# Fitting a minibinder to competence damage-inducible protein A

A binder for this site on competence damage-inducible protein A, from Candidatus Mesenet, faces mixed chemistry. Leucine, methionine and cysteine side chains lie among charged groups and exposed backbone. Covering nonpolar surface is generally favorable, but a polar group stripped of water needs a new partner.

Target sequence: MLDQDILNKALACYKKIKESNFKIAIAESCSGGLLSFLFTTAAGASTILDCAFVTYSNDSKSKILGVQEETLRNYGAVSKEVANEMACGALLRSNANIAVAITGIAGPGGGSSCKPVGLVYISCMLSKVNIDCKEYHFNYDDRNKIQVAAADAALDFILDRVENA

Starting minibinder of 71 residues: RRARDIPHAEFAKMSEEEIKAYIRELAKELEAEITDEEVEELVRQRKKQTPSIFFKILLIVLREARERKKQ

A model of the two together, with the target as the first chain:
């Protein structure tokens, strides 16, 4: 399911991060580690990828990344608030200076009228004071297509943040 | 009690002077040399972010300040 276009995009992200002398940490939930894997497809990935966290459960988001239980309770795991705390936690727990976090609903279950299948938040923290979060609505019936779309959007977001740093 | 043990809800109740004092006390506790410009930026972040995000940003800033001192 990984076509050459997304692999080329991952390589472009790698090159831009390397040119900037940055290191990245990745926090994933619904994407299952796909974004992290994409970075490893670039030869020399160890020069820029510090670590990745696949915090699939709410408990792991809290215990590993320091997401507050109150934030999870008040906003749910699929929220701007939790995505931002995941990115900050990944940055704090790593040697990176960029962190990206993905949380969302890949389906086929888990959606509601307020938070439908395909809702994904991606947060990117560049430096200690520059955090931004985007909300995505991927309209696919297929769980794997939503996961790929989330990783692809994250690569675009990372590229944009690093180019405009 | 130590600065790092303060409940995050207390940050929202602190005056600007109290939050600056807290930032400097935590920096002292962690042996980080923080600049006035960094304190002012953290005060701006406290106004912009939730208490949880603010605290994580604060810890990141202090870690970088400590690493800067070690070179």
């Amino acid at each position: 399911m990984l076509d050459q276009d997304i692999l080329n995009k991952a390589l472009a992200c790698y090159k831009k991060i390397k040119e900037s002398n940055f290191k990245i940490a990745i926090a994933e939930s619904c994407s299952g580690g796909l974004l992290s894997f994409l970075f490893t497809t670039a030869a020399g990935a160890s020069t820029i990828l510090d670590c990745a966290f696949v915090t699939y459960s709410n408990d792991s988001k809290s215990k590993i990344l320091g997401v507050q239980e109150e934030t999870l309770r008040n906003y749910g795991a699929v929220s701007k608030e939790v995505a931002n705390e995941m990115a900050c936690g990944a940055l704090l727990r790593s040697n990176a200076n960029i962190a990206v976090a993905i949380t969302g609903i890949a389906g086929p279950g888990g959606g509601s009228s307020c938070k439908p299948v395909g809702l994904v938040y991606i947060s990117c923290m560049l430096s200690k004071v520059n955090i931004d979060c985007k909300e995505y609505h991927f309209n696919y019936d297929d769980r794997n297509k939503i996961q790929v779309a989330a990783a692809d959007a994250a690569l675009d977001f990372i590229l944009d943040r690093v180019e405009n740093a | 009690r130590r600065a790092r043990d303060i409940p995050h809800a207390e940050f929202a109740k602190m005056s600007e002077e109290e939050i600056k004092a807290y930032i400097r006390e935590l920096a002292k506790e962690l042996e980080a040399e923080i600049t006035d410009e960094e304190v002012e930026e953290l005060v701006r972040q406290r106004k912009k972010q939730t208490p949880s995000i603010f605290f994580k940003i604060l810890l990141i800033v202090l870690r970088e300040a400590r690493e800067r001192k070690k070179q």

All structures and mutation effects here are computed predictions, not measurements.

The binder initially meets the target mainly through its fourth helix, with some contact from the third. Each design mutates the parent, meaning the best binder so far, and is compared with it.

## Design 1: Glu41Asp + Ile57Pro + Arg63Tyr

When you put Glu41Asp + Ile57Pro + Arg63Tyr into the binder, predicted affinity falls sharply. In the parent, Glu41 rests against target Val129, Ile57 meets target Met125, and Arg63 hydrogen-bonds to the backbone of target Leu91, Leu92 and Ser94. The variant cannot be placed reliably. Proline may disrupt the fourth helix, but its effect cannot be separated from the others.

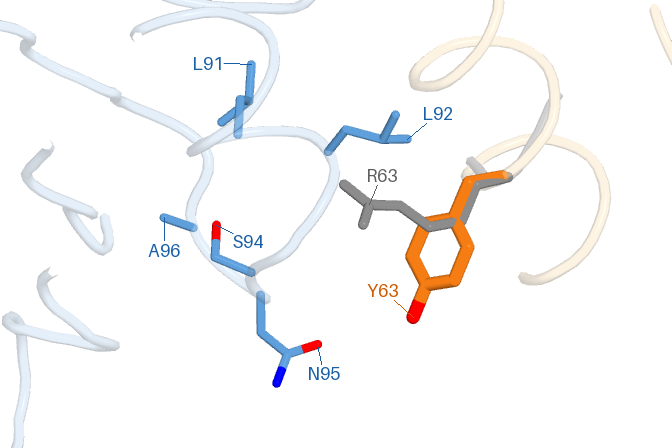
Arg63Tyr laid onto the parent's pose, with the old side chain gray, the new one orange, and target residues including Leu91, Leu92 and Ser94 blue. These views use one predicted model apiece and draw its polar contacts as dashes; the text follows the consensus of the predictions, so the two can differ.

## Design 2: Ile60Val

Introduced into the binder, Ile60Val gives a lower predicted affinity. Ile60, midway along the fourth helix, lies against target Leu91, Leu92 and Lys128. Valine, one carbon smaller, keeps both leucines and trades Lys128 for target Met125. Binder Lys56 and Ile57 gain packing, but Arg63 loses its hydrogen bond to target Leu92. In this parent, the losses seem to outweigh the gains.

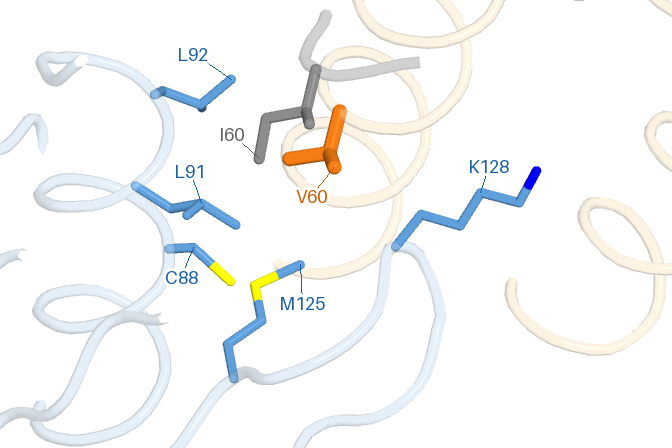
Ile60Val beside target Leu91, Leu92, Met125 and Lys128.

## Design 3: His8Arg + Glu41His + Glu64Lys

Our model suggests that His8Arg + Glu41His + Glu64Lys greatly hinders recognition of the target. The parent's His8 grazes target Gln68, Glu41 touches target Val129, and Glu64 forms a salt bridge with target Lys128. No dependable complex emerges for the variant. Swapping that bridge for two like charges is a plausible cause, though it is not tested alone.

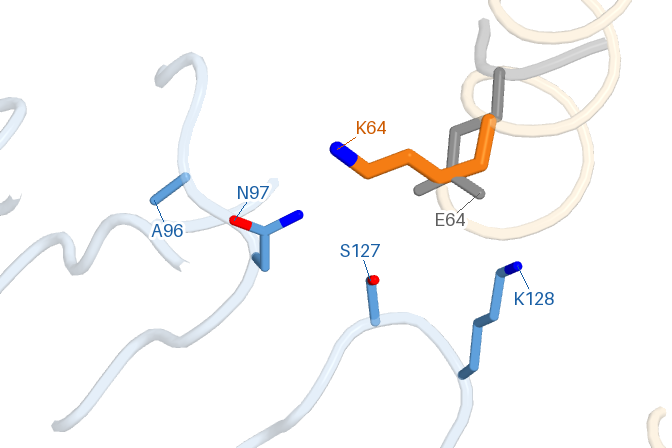
Glu64Lys near target Ser127 and Lys128.

## Design 4: Arg63Lys

When you put Arg63Lys into the binder, computed affinity holds. Lysine, also a positive hydrogen-bond donor, keeps the backbone bonds to target Leu92 and Ser94 but drops the one to Leu91, while binder Ile60 picks up target Met125. With no clear gain, the parent stays.

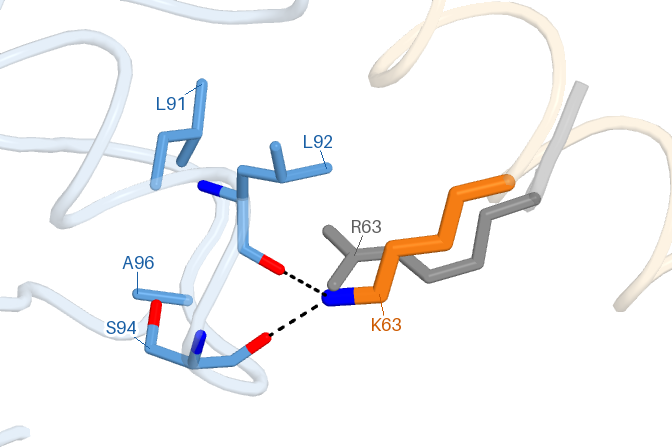
Arg63Lys with target Leu91, Leu92 and Ser94.

## Design 5: Glu41Gln + Ser52Lys + Val61Leu

Introduced together, Glu41Gln + Ser52Lys + Val61Leu give a severely compromised predicted affinity. In the parent, Ser52 hydrogen-bonds to target Glu85, while Glu41 and Val61 touch target Val129 and Lys128, respectively. Lysine might be too long for serine's place despite its complementary charge, but three mutations and no trustworthy pose leave this uncertain.

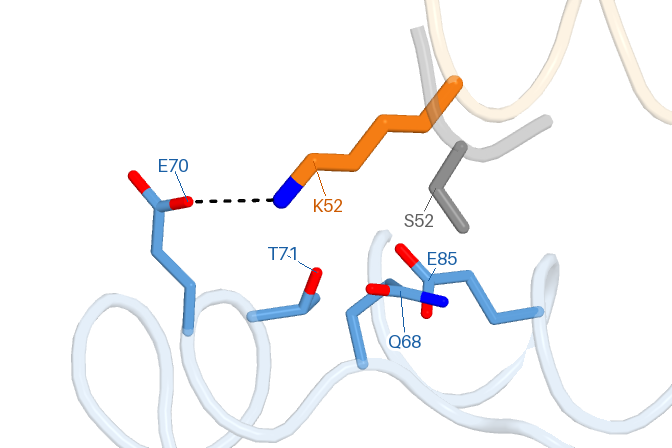
Ser52Lys near target Gln68, Thr71 and Glu85.

## Design 6: Ser52Lys + Ile53Phe + Lys56Leu

Our model suggests that Ser52Lys + Ile53Phe + Lys56Leu strongly impairs recognition. Beside the parent's Ser52, Ile53 lies on target Asn84, Glu85 and Cys88, and Lys56 hydrogen-bonds to the backbone of target Gly66. The variant finds no convincing placement. Leucine's side chain cannot make that bond, and the other two mutations may crowd the start of the helix.

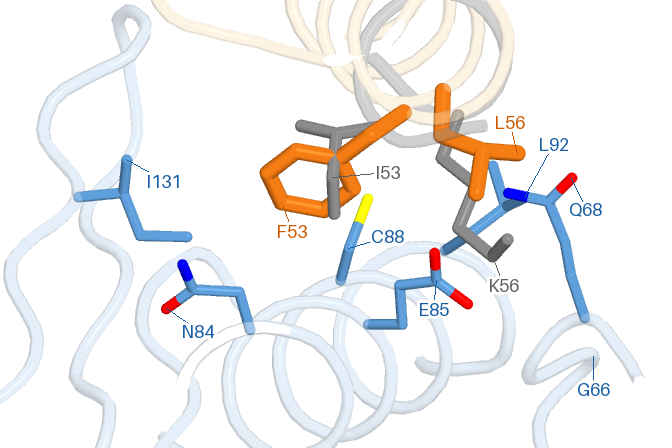
Ile53Phe and Lys56Leu with target Gly66, Asn84, Glu85 and Cys88.

## Design 7: Glu64Asp

With Glu64Asp in the binder, expected affinity stays about level. Aspartate is shorter but still forms the salt bridge with target Lys128, suggesting that some change in reach is tolerated. The parent keeps glutamate.

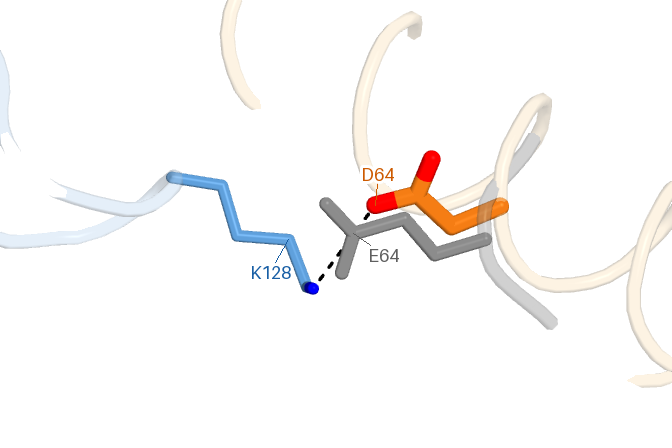
Glu64Asp beside target Lys128.

## Design 8: Ile60Met

Introduced alone, Ile60Met gives a far weaker modelled affinity. Isoleucine's packing against target Leu91, Leu92 and Lys128 gives way to an uncertain pose. Methionine is also nonpolar, so its longer, unbranched shape is the likely difficulty.

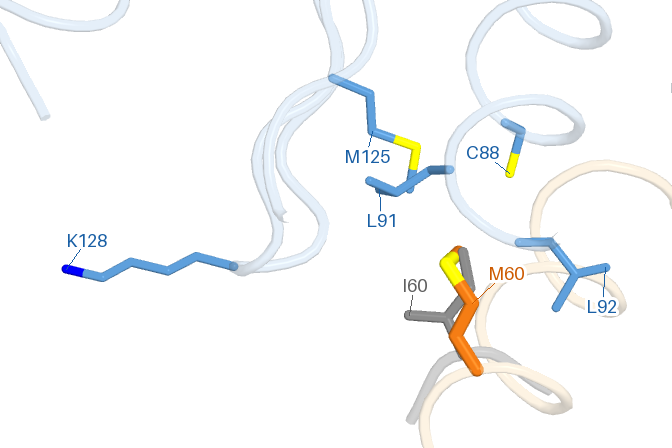
Ile60Met among target Cys88, Leu91, Leu92 and Met125.

## Design 9: Ile60Glu

Our model suggests that Ile60Glu severely hinders recognition. No reliable complex is available to inspect, but glutamate would bring a charge to where isoleucine covers the target's two leucines, probably shedding water with little compensation.

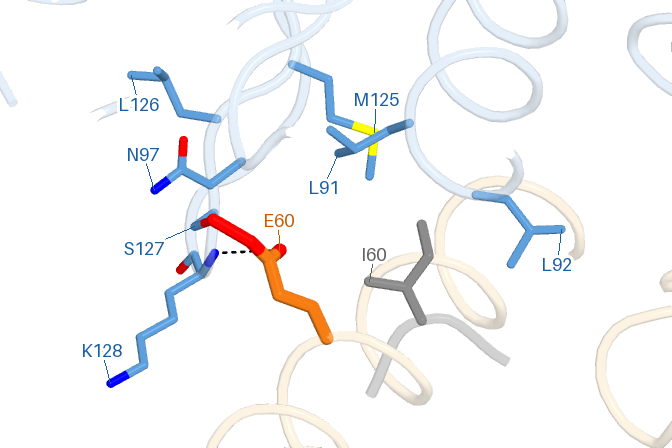
Ile60Glu with target Leu91, Leu92, Met125 and Lys128.

## Design 10: Ile53Val + Lys56Val + Leu59Phe

When you put Ile53Val + Lys56Val + Leu59Phe into the binder, predicted affinity falls. Val53 keeps isoleucine's partners, Val56 touches target Cys88 and Leu92 without the Gly66 bond, and Phe59 loses leucine's hold on target Leu92. The binder shifts, and its Gln49 and Thr50 gain hydrogen bonds to target Asn84 and Glu85. However, binder Ile60 leaves both target leucines, which may be the greater cost.

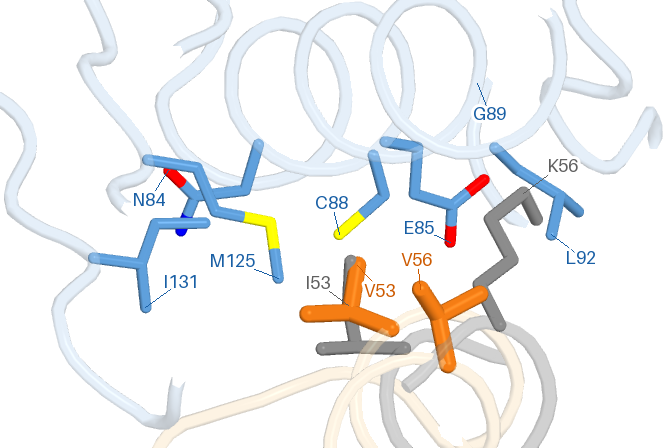
Lys56Val and Ile53Val with target Asn84, Glu85, Cys88 and Leu92.

## Design 11: Ile53Gln

Introduced into the binder, Ile53Gln leaves computed affinity greatly reduced, with no well-defined pose. Glutamine's longer side chain may fit poorly where isoleucine meets target Asn84, Glu85 and Cys88, or leave its amide without partners.

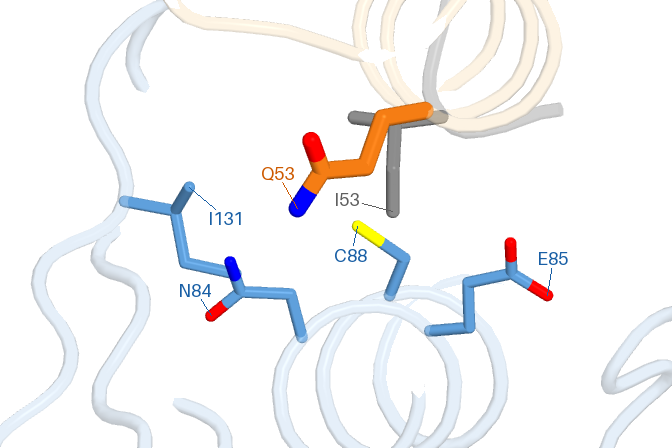
Ile53Gln near target Asn84, Glu85 and Cys88.

## Design 12: Lys56Met + Ile57Val + Val61Tyr

Our model suggests that Lys56Met + Ile57Val + Val61Tyr enhances recognition. Met56 gives up the bond to target Gly66 but covers target Cys88 without a charge. Val57 only grazes target Met125, while the larger Tyr61 reaches target Val129 as well as Lys128. Binder Ser52 loses its bond to target Glu85. Better nonpolar coverage may explain the gain, though no single mutation can be credited. This design becomes the parent.

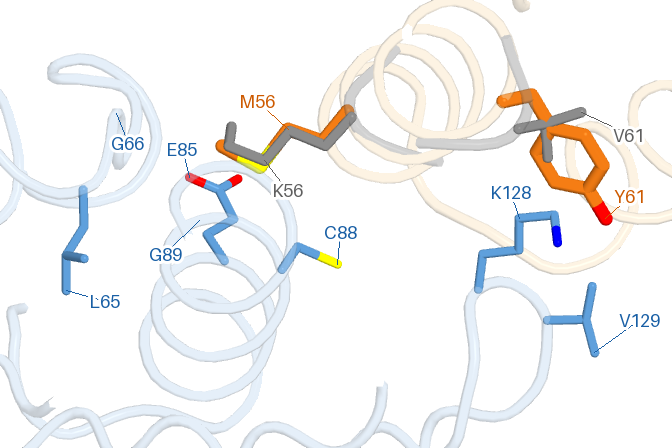
Lys56Met and Val61Tyr with target Gly66, Cys88, Lys128 and Val129.

## Design 13: Glu31Gly

When you put Glu31Gly into the binder, expected affinity drops. Neither residue at this loop position steadily touches the target. Elsewhere, hydrogen bonds form to target Glu85 and Ser127, but binder Glu41 leaves target Val129, and Ile60 and Tyr61 leave target Lys128. Glycine's flexibility may be altering the interface from a distance.

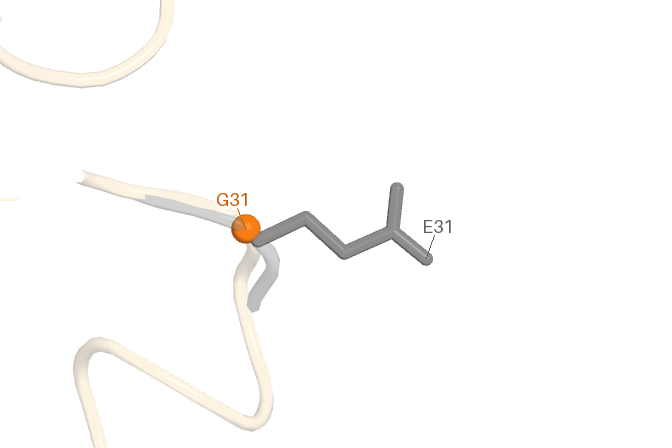
Glu31Gly with the parent laid onto the new pose and no target residue near enough to draw.

## Design 14: Ile53Ala + Ile60Val + Tyr61Leu

Introduced together, Ile53Ala + Ile60Val + Tyr61Leu give a roughly conserved predicted affinity. Ala53 only brushes target Glu85 and Cys88, Val60 keeps the leucines and adds target Met125 and Ser127, and Leu61 retains only target Val129. Binder Glu64 loses its salt bridge, perhaps offset by new hydrogen bonds from Gln49 and Thr50 to target Asn84 and Glu85. The parent stays.

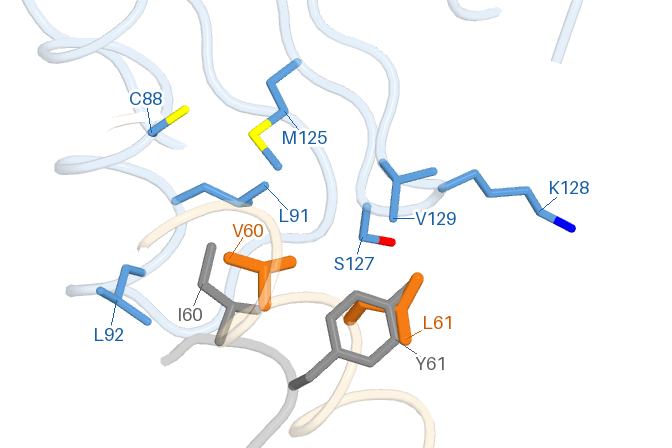
Ile60Val and Tyr61Leu with target Leu91, Leu92, Met125 and Val129.

## Design 15: Arg63Lys

Our model suggests that Arg63Lys, on the current parent, improves recognition. Both side chains bond to the backbone of target Leu92 and Ser94, so the contacts do not explain the gain. The same swap is neutral in design 4, a reminder that a mutation's effect can depend on its surroundings. Lys63 is carried forward.

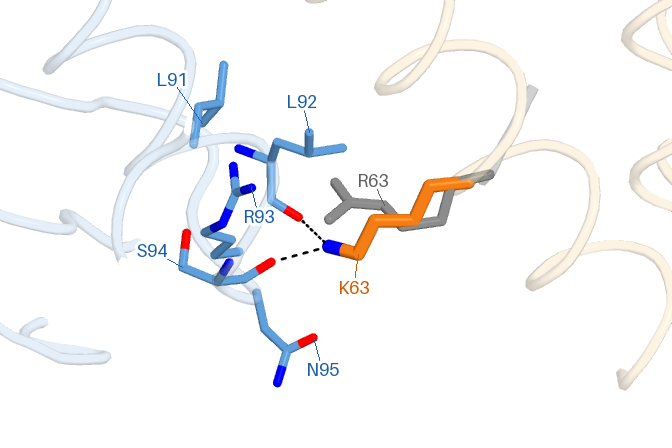
Arg63Lys beside target Leu92, Arg93 and Ser94.

## Design 16: Leu30Gln + Gln45Val + Ile60Val

When you put Leu30Gln + Gln45Val + Ile60Val into the binder, modelled affinity falls. Position 30, in the second helix, has no steady target contact before or after. Binder positions 41 and 45 both lose target Val129, Val60 keeps only target Leu92, and Lys63 loses its bond to that leucine's backbone. This thinner interface probably accounts for the decline.

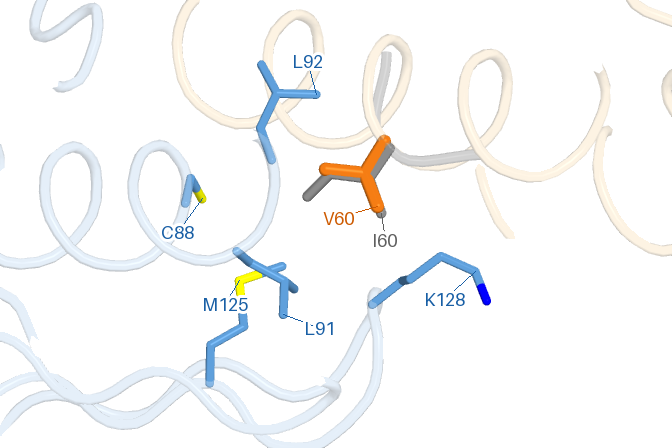
Ile60Val near target Leu91, Leu92 and Lys128.

## Design 17: His8Leu + Ile53Thr + Ile60Val

Introduced into the binder, His8Leu + Ile53Thr + Ile60Val give an improved predicted affinity. Leu8, in the first helix, settles against target Gln68, which histidine only grazed. Thr53 is branched like isoleucine but hydrogen-bonds to target Glu85 through both its hydroxyl and its backbone. Val60 trades target Lys128 for Cys88 and Met125 while keeping both leucines.

Binder Thr50 also gains target Tyr75, and Ser52 bonds to target Thr71, although some contacts with target Leu92, Lys128 and Val129 lapse. The new polar network may drive the gain, but the mutations are not separated here. All three are carried forward.

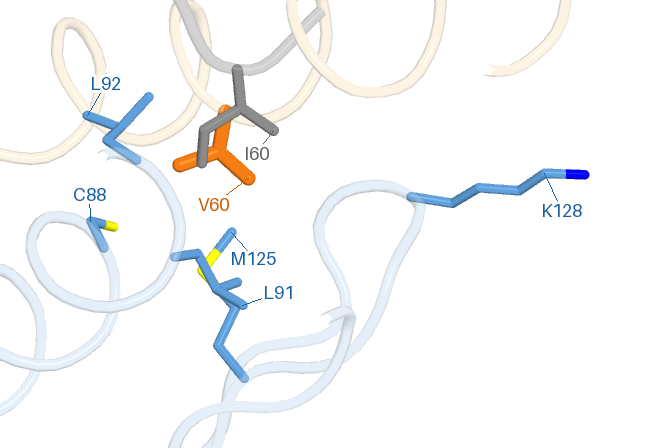
Ile60Val among target Cys88, Leu91, Leu92 and Met125.

## Design 18: Thr35Asp + Thr50Ser + Lys63Arg

Our model suggests that Thr35Asp + Thr50Ser + Lys63Arg greatly hinders recognition. Binder loop position 35 has no steady target contact either way. Ser50, lacking threonine's methyl group, only skims target Tyr75, while Arg63 adds a backbone bond to target Leu92, where lysine had packed. These modest changes do not explain so large a drop.

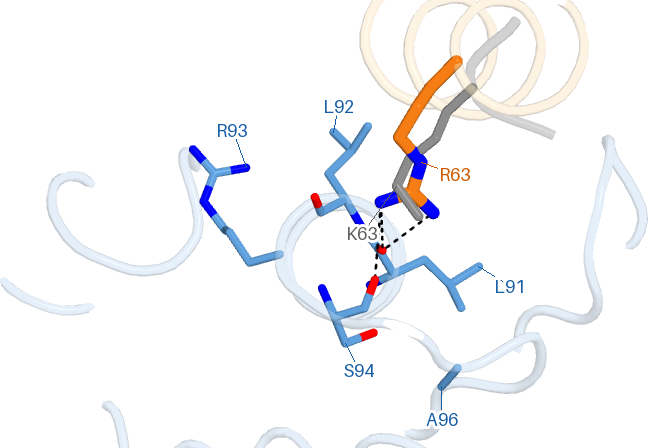
Lys63Arg with target Leu91, Leu92 and Ser94.

## What this target wants from a binder

Design 17 is the best overall and is predicted to bind far better than the starting minibinder. It carries His8Leu + Ile53Thr + Lys56Met + Ile57Val + Ile60Val + Val61Tyr + Arg63Lys.

Final sequence: RRARDIPLAEFAKMSEEEIKAYIRELAKELEAEITDEEVEELVRQRKKQTPSTFFMVLLVYLKEARERKKQ

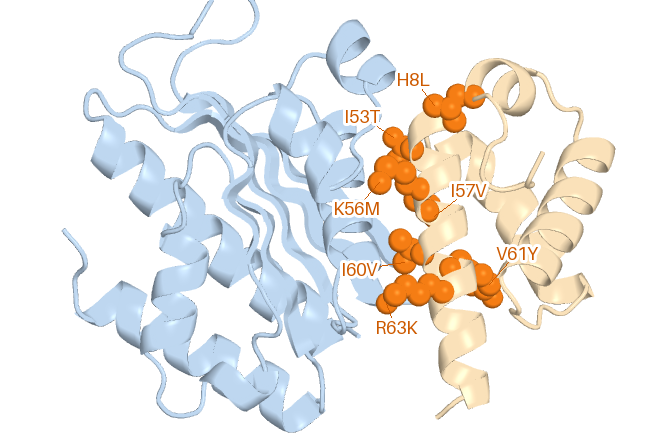
The final complex, with the target pale blue, the binder pale orange, and side chains that differ from the start as orange spheres.

The predictions favor a helix with a nonpolar middle. Binder Met56, Leu59 and Val60 cover the target patch of Cys88, Leu91, Leu92 and Met125, while Val57 and Tyr61 meet target Val129. Position 60 suits a branched nonpolar residue, with the choice between isoleucine and valine depending on the rest of the sequence.

They also favor polar anchors at both ends. Small hydroxyl side chains at binder positions 52 and 53 engage target Glu85, with Leu8 and Thr50 adding packing against target Gln68 and Tyr75. At the other end, position 63 suits a positive donor to the target backbone, preferably lysine in the later parents, and position 64 accepts either acidic residue near target Lys128.

The predictions argue against methionine or glutamate at binder position 60, glutamine at 53, and glycine at 31. Proline at 57 and lysine at 52 or 64 also look risky, although they appear only alongside other mutations.